Mutating a nanobody against an XkdX family protein

The target is an XkdX family protein from Lactobacillaceae.

Target sequence: MELTATDYEILKAIYTGRVSSGTPVNHFVDYCDNVIGGDPKPLVAAGYIVTDHNEINGLTEKGTKAYEAHAAQESNS

Starting nanobody, numbered sequentially along the chain: QVQLQESGGGLVQAGGSLRLSCAVSGISVSTADDYWYRQAPGKQRELVAIINSRGPIAYADSAKGRFTISRDNTKNTVYLQMDNLKPEDTAVYYCNAYVDREDYWGQGTQVTVSS

Predicted starting complex, target first:
Amino acid sequence: MELTATDYEILKAIYTGRVSSGTPVNHFVDYCDNVIGGDPKPLVAAGYIVTDHNEINGLTEKGTKAYEAHAAQESNS
Amino acid sequence: QVQLQESGGGLVQAGGSLRLSCAVSGISVSTADDYWYRQAPGKQRELVAIINSRGPIAYADSAKGRFTISRDNTKNTVYLQMDNLKPEDTAVYYCNAYVDREDYWGQGTQVTVSS
């Protein structure tokens, strides 16, 4: 899956704690749609985001590595 | 028993301001994730603003620069200050609190912005 800038903003929100672990998926979908302009469902399906009983529970190892690599590129530009 | 009660809505001319209040009982607003949503006739309910239990604040693009969410822990109340109102802001505004895996919703307050 090729990640867009919006996808990285979604991962960043979880990584940095702007969206708390334990946030319900429906509120997180609304946050992504209305605050970021993106859709987290493909990221969940592709294994970037951990969910547990309809709550967001952090990033997977895949999600963490993807965000950190992206963030490192931005600082080196 | 948890209750959320919105107030402060009404009719206002474009460019005007309103301050909405959400009085909360039964839980502490400081331990909840607190949200303002709105729903215009014939449209889906949309998120307007968030104040996270840890303090971070976010706004929908439609609200940025015009709306301000705040929380008064002493009064157990969440506020939405709405400035430079536009006709497209016309909607029923709902407060929501999420705590202990439960969503609590107010009944809504009508905001009508005339051109």

All structures and binding changes here are computed predictions, not laboratory measurements.

Does Asn96→Glu + Asp103→Val weaken or strengthen the binder's grip? It is predicted to weaken it relative to the parent sequence, meaning the best design so far. Both CDR3 residues originally hydrogen-bond to His27 on a target helix, and the mutant cannot be placed reliably on the target. Valine has no side-chain hydrogen-bonding group and glutamate is longer and charged, so either could be responsible.

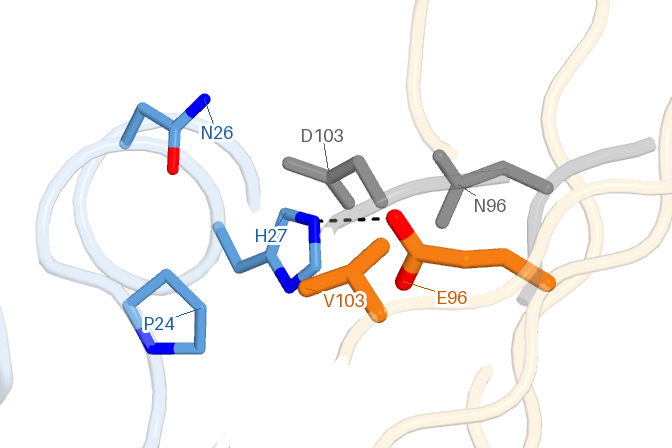
Asn96→Glu + Asp103→Val near target Pro24, Asn26 and His27, with old side chains gray, new ones orange and target residues blue. Here and below, any dashes link polar atoms that lie close in one sampled model; the description keeps to bonds found in a majority of the models.

Is Ile57→Leu an improvement over the parent sequence? No, it is a predicted step backward. This CDR2 isoleucine only grazes Arg18 in a target loop, yet with leucine the binding mode becomes uncertain. So faint a contact does not explain the loss.

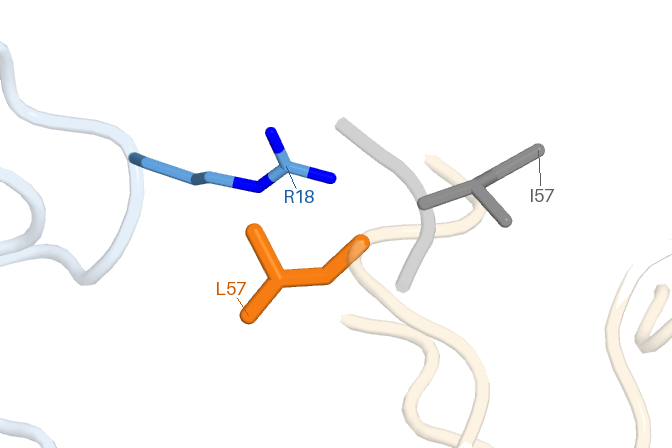
Ile57→Leu beside target Arg18.

Hypothetically, would Arg101→Asn make binding worse or better? Worse, by prediction. The CDR3 arginine forms a salt bridge with Glu55 on a target strand, while the mutant has no dependable placement. Short, neutral asparagine probably lacks the reach or charge to suit this acidic patch.

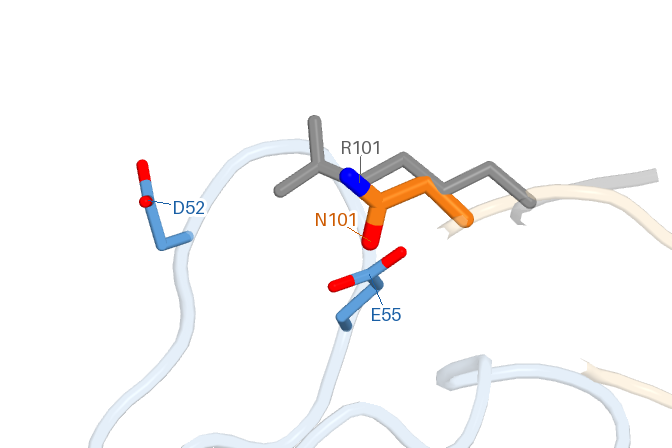
Arg101→Asn near target Asp52 and Glu55.

Does Arg101→Lys weaken or strengthen the association? Neither, as the modelled binding is about the same, and the parent sequence stays. Lysine only brushes target Glu55 where arginine makes a salt bridge. A long, positive side chain may therefore matter more than that exact pairing.

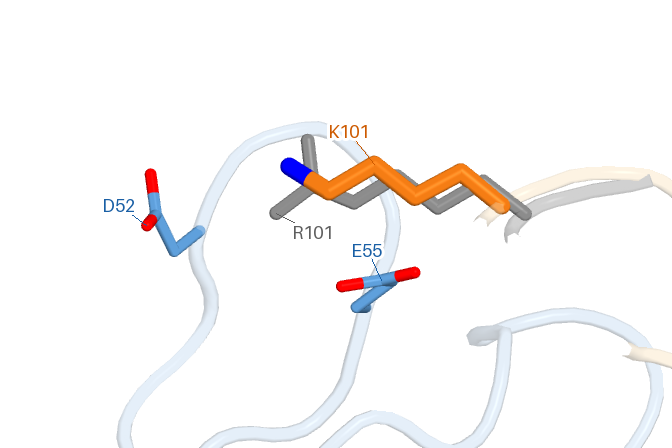
Arg101→Lys near target Asp52 and Glu55.

Does Tyr59→Phe + Tyr98→Phe lose affinity for the target? Yes, a loss is predicted. Tyr59 in CDR2 lightly touches target Asn34 and Val35, while Tyr98 in CDR3 rests against target Pro24 and hydrogen-bonds to Glu55. Both mutations remove a hydroxyl and keep the ring. The resulting complex is uncertain, and neither change can be singled out.

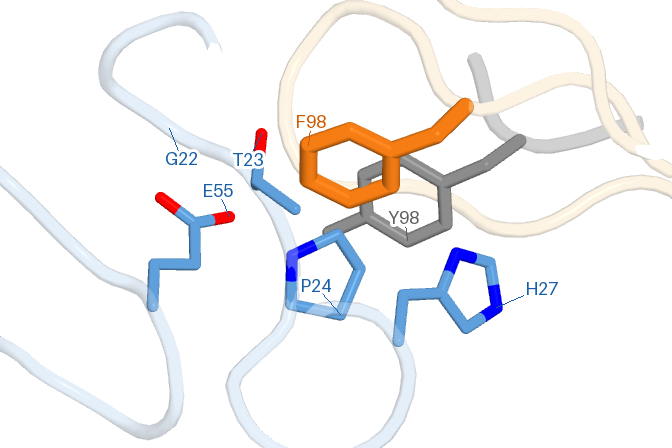
Tyr98→Phe among target Gly22, Thr23, Pro24, His27 and Glu55.

How does the Asp103→Ser mutant bind compared with the parent sequence? It is expected to bind more weakly. The CDR3 aspartate hydrogen-bonds to target His27, and with serine no clear binding mode emerges. Serine can also form hydrogen bonds, so aspartate's extra length or negative charge seems to matter.

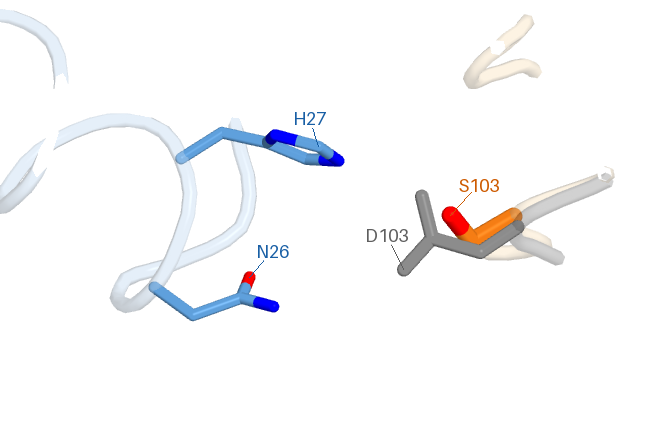
Asp103→Ser, laid onto the parent's pose, near target Asn26 and His27.

Does Pro56→Asp weaken or strengthen the grip? It strengthens the predicted grip, and this mutant becomes the parent sequence. The CDR2 proline makes no lasting contact, whereas aspartate just reaches target Gly17 and Arg18. The contact is slight, but a negative charge near the arginine plausibly helps, as might a freer backbone.

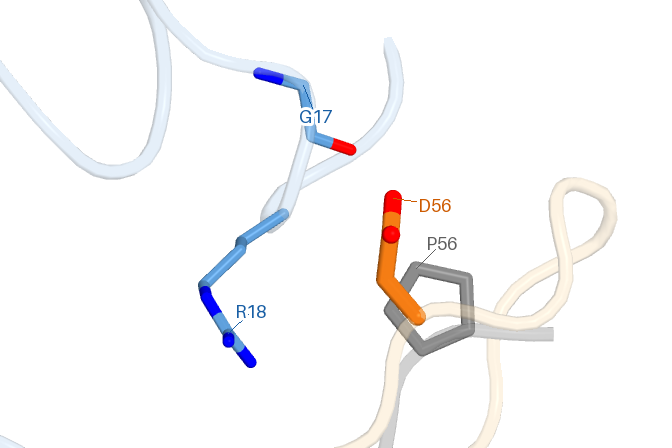
Pro56→Asp near target Gly17 and Arg18.

Is Tyr98→Arg + Asp103→Ser an improvement? No, it is a large predicted step backward, with no trustworthy arrangement of the complex. In the parent, these CDR3 positions supply Tyr98's contacts with target Pro24 and Glu55 and Asp103's bond to His27. Asp103→Ser is already unfavorable alone, and arginine's possible attraction to Glu55 does not rescue it.

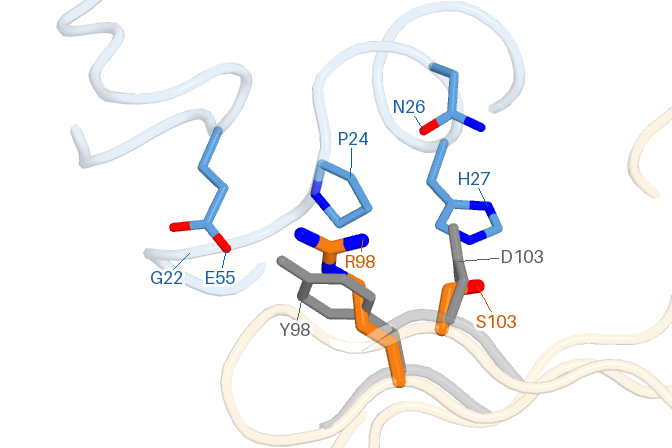
Tyr98→Arg + Asp103→Ser, laid onto the parent's pose, near target Gly22, Pro24, His27 and Glu55.

Would Tyr35→Phe + Tyr98→Glu make binding worse or better? Far worse, in the prediction. Tyr35 in CDR1 lies against target His27, and Tyr98 meets target Pro24 and Glu55. The mutant finds no convincing position. Glutamate might be repelled by Glu55, but the missing hydroxyl at binder position 35 could also contribute.

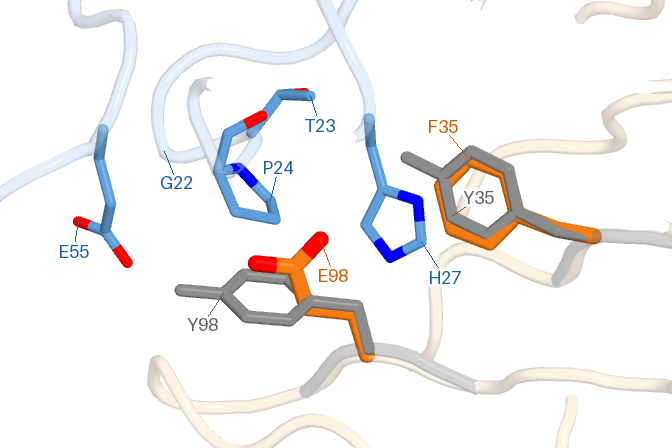
Tyr35→Phe + Tyr98→Glu, laid onto the parent's pose, near target Pro24, His27 and Glu55.

Does Arg54→Asn weaken or strengthen the association? It weakens the computed association. The CDR2 arginine hydrogen-bonds to the backbone of target Thr16 and leans on Gly17, while asparagine merely skims Ser20. Binder Leu47 also loses its backbone hydrogen bond to target Asn34. Arginine's length is probably what lets it reach the Thr16 backbone.

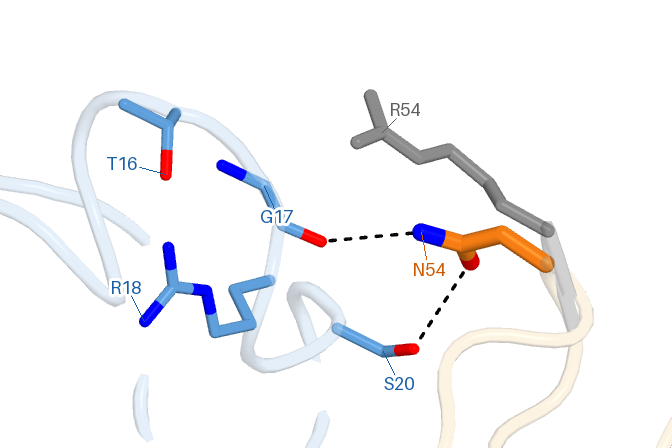
Arg54→Asn near target Thr16, Gly17, Arg18 and Ser20.

Does Tyr35→Arg lose affinity? Yes, predicted affinity falls. The new CDR1 arginine keeps tyrosine's contact with target His27 and even adds a hydrogen bond. However, framework Tyr37 loses both its bond and its packing with His27, and framework Leu47 parts from target Tyr31. The new bond apparently costs more in neighboring contacts than it returns.

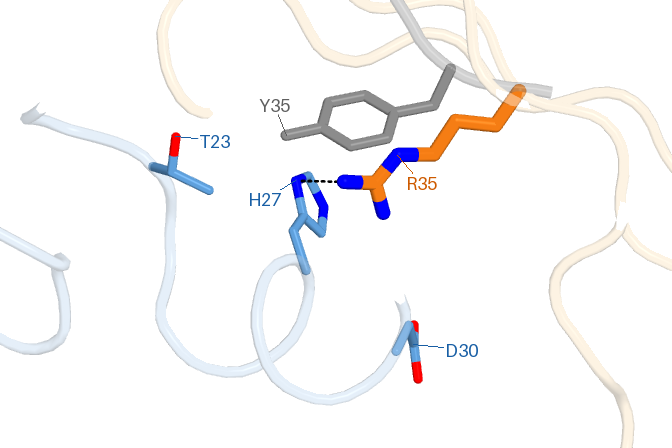
Tyr35→Arg near target Thr23, His27 and Asp30.

How does Tyr35→His + Ile57→Tyr bind compared with the parent sequence? It is predicted to bind much more weakly. In the parent, Tyr35 sits against target His27, and the backbone of Ile57 hydrogen-bonds to target Arg18. The mutant's placement is unresolved, so the smaller ring in CDR1, the bulkier residue in CDR2, or both could be at fault.

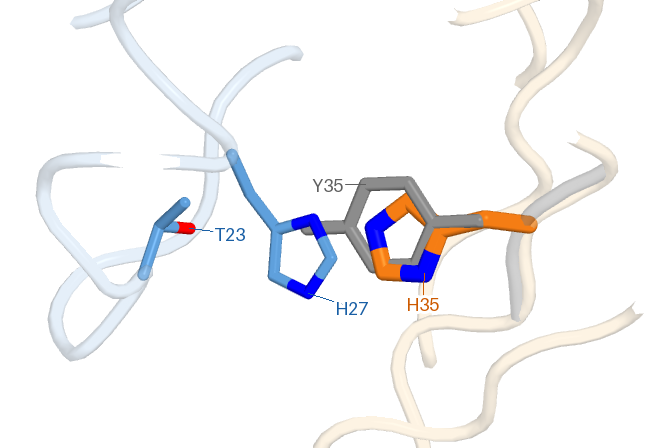
Tyr35→His, laid onto the parent's pose, near target Thr23 and His27.

Does Ala58→Asp weaken or strengthen the grip? It greatly strengthens the predicted grip and gives the new parent sequence. The CDR2 alanine simply rests against target Tyr31. Aspartate keeps that contact, hydrogen-bonds to Tyr31, presses against target Val35 and forms a salt bridge with Arg18. Binder Asp56 now forms a salt bridge with Arg18 too. A short acidic side chain seems well suited to linking the target's basic loop residue with its helix.

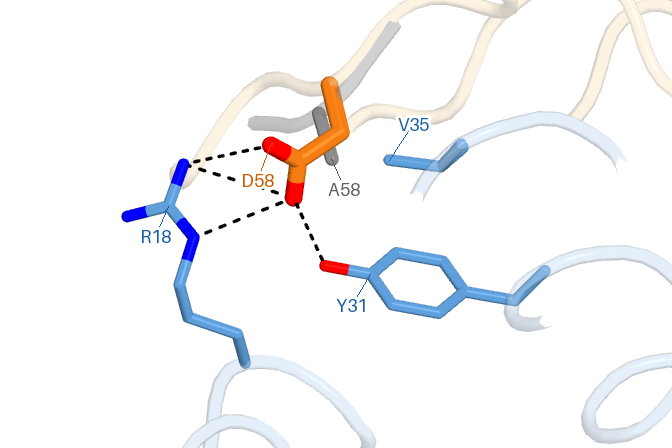
Ala58→Asp among target Arg18, Tyr31 and Val35.

Is Tyr98→Ala + Val99→Leu an improvement? Yes, a predicted improvement, and both CDR3 mutations are carried forward. Alanine still touches target Pro24 but gives up tyrosine's hydrogen bonds to Glu55 and the Gly22 backbone. Position 99 makes no consistent contact before or after, while binder Asn96 gains packing against target His27. Less bulk may let the loop settle closer, though neither mutation is tested alone. Tyr98's hydrogen bonds are evidently dispensable in this combination.

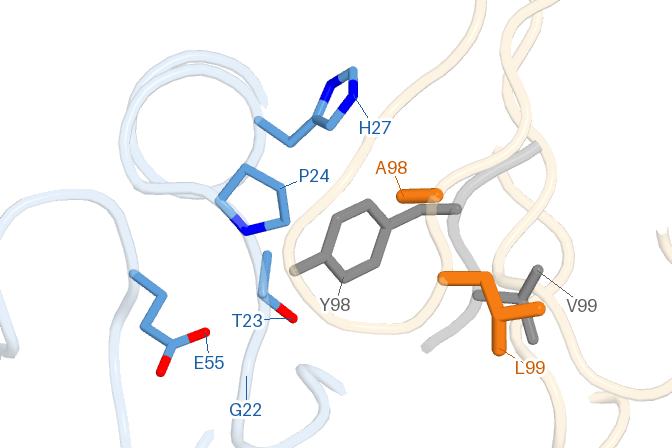
Tyr98→Ala + Val99→Leu near target Gly22, Thr23, Pro24, His27 and Glu55.

Would Asp33→Asn + Ile50→Leu make binding worse or better? It is expected to be far worse. Position 33 in CDR1 still hydrogen-bonds to target Ser20, and position 50 in CDR2 still lies against target Tyr31. One mutation removes a charge and the other moves a branch point, but the retained contacts leave the drop unexplained.

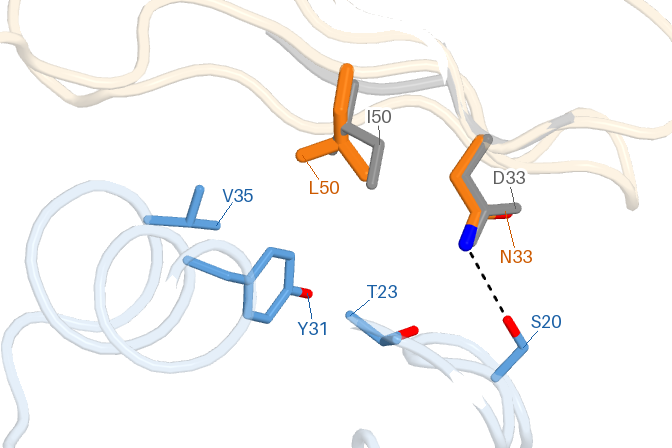
Asp33→Asn + Ile50→Leu near target Ser20, Thr23, Tyr31 and Val35.

Does Ser53→Glu + Ile57→Tyr weaken or strengthen the association? It sharply weakens the modelled association. In the parent's CDR2, Ser53 just grazes target Ser20 and the Ile57 backbone bonds to target Arg18. The mutant has no settled binding mode. Larger side chains may crowd this loop, but Ile57→Tyr appears only in pairs, so its share is unknown.

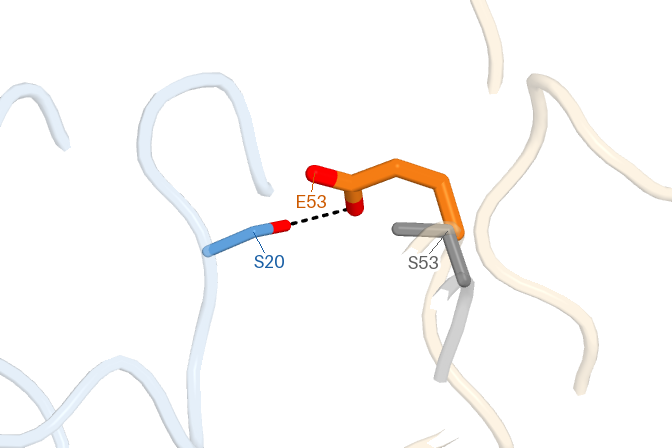
Ser53→Glu, laid onto the parent's pose, near target Ser20.

Does Ala32→Tyr + Ile57→Asn lose affinity? No, it gains predicted affinity, and both mutations are kept. Position 32 in CDR1 has no persistent target contact either way, and Asn57 in CDR2 preserves the backbone bond to target Arg18. Elsewhere, binder Asn52 gains a hydrogen bond to the target's Gly17 backbone, Leu99 meets target Gly22, and Asp100 bonds to Gly22 backbone to backbone. Meanwhile, binder Tyr37 lets go of target His27, and Arg54 no longer leans on Gly17. The benefit looks indirect, perhaps a shift in the loops, and cannot be assigned to either mutation.

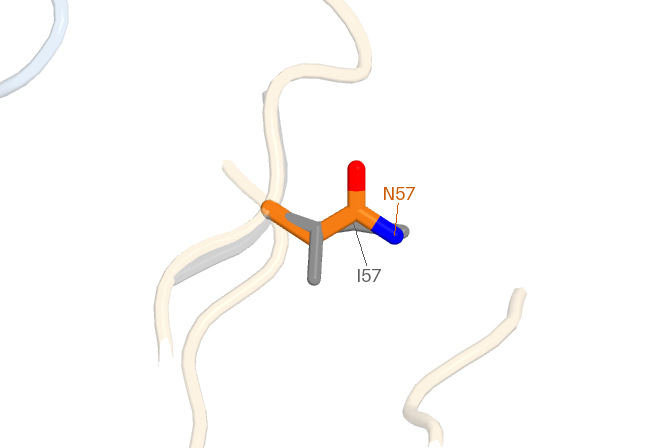
Ile57→Asn, with no target residue close enough to be drawn.

This last mutant is the best design overall, with a confidently modelled interface and far better predicted binding than the start. It carries Ala32→Tyr + Pro56→Asp + Ile57→Asn + Ala58→Asp + Tyr98→Ala + Val99→Leu.

Final sequence: QVQLQESGGGLVQAGGSLRLSCAVSGISVSTYDDYWYRQAPGKQRELVAIINSRGDNDYADSAKGRFTISRDNTKNTVYLQMDNLKPEDTAVYYCNAALDREDYWGQGTQVTVSS

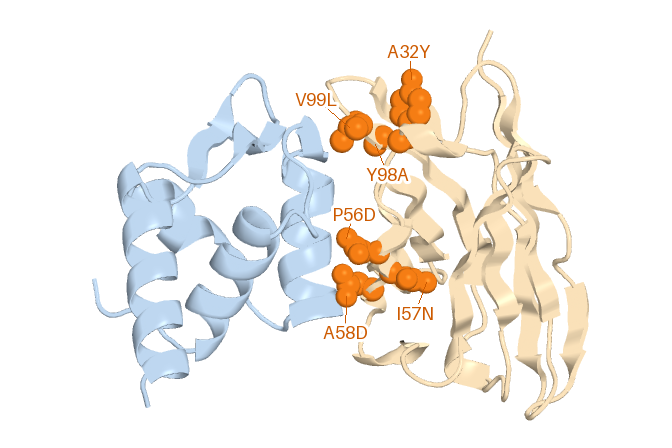
The final complex, with the target pale blue, the binder pale orange and side chains that differ from the start as orange spheres.

The predictions favor short acidic side chains at binder positions 56 and 58, facing target Arg18, with Asp58 also engaging Tyr31 and giving the largest gain from a single mutation. Nearby, they favor a long arginine at binder position 54 to reach the target's Thr16 backbone. Along the target's helical face, the best design uses binder Tyr35 and Asn96 at His27, Tyr37 at Asp30, and nonpolar Leu47 and Ile50 at Tyr31. In CDR3, the predictions favor keeping Asp103 and a long positive residue at 101, which in the final model forms a salt bridge with target Asp52 and lies against His53 and Glu55. Alanine at 98 suffices against target Pro24 when paired with Leu99.

The predictions disfavor shortening binder Arg54, Arg101 or Asp103, and placing arginine at 35 or leucine at 57. Every other replacement of Tyr35, a charged residue at 98, tyrosine at 57, and Asp33→Asn + Ile50→Leu also fare poorly, although that evidence comes only from paired mutations.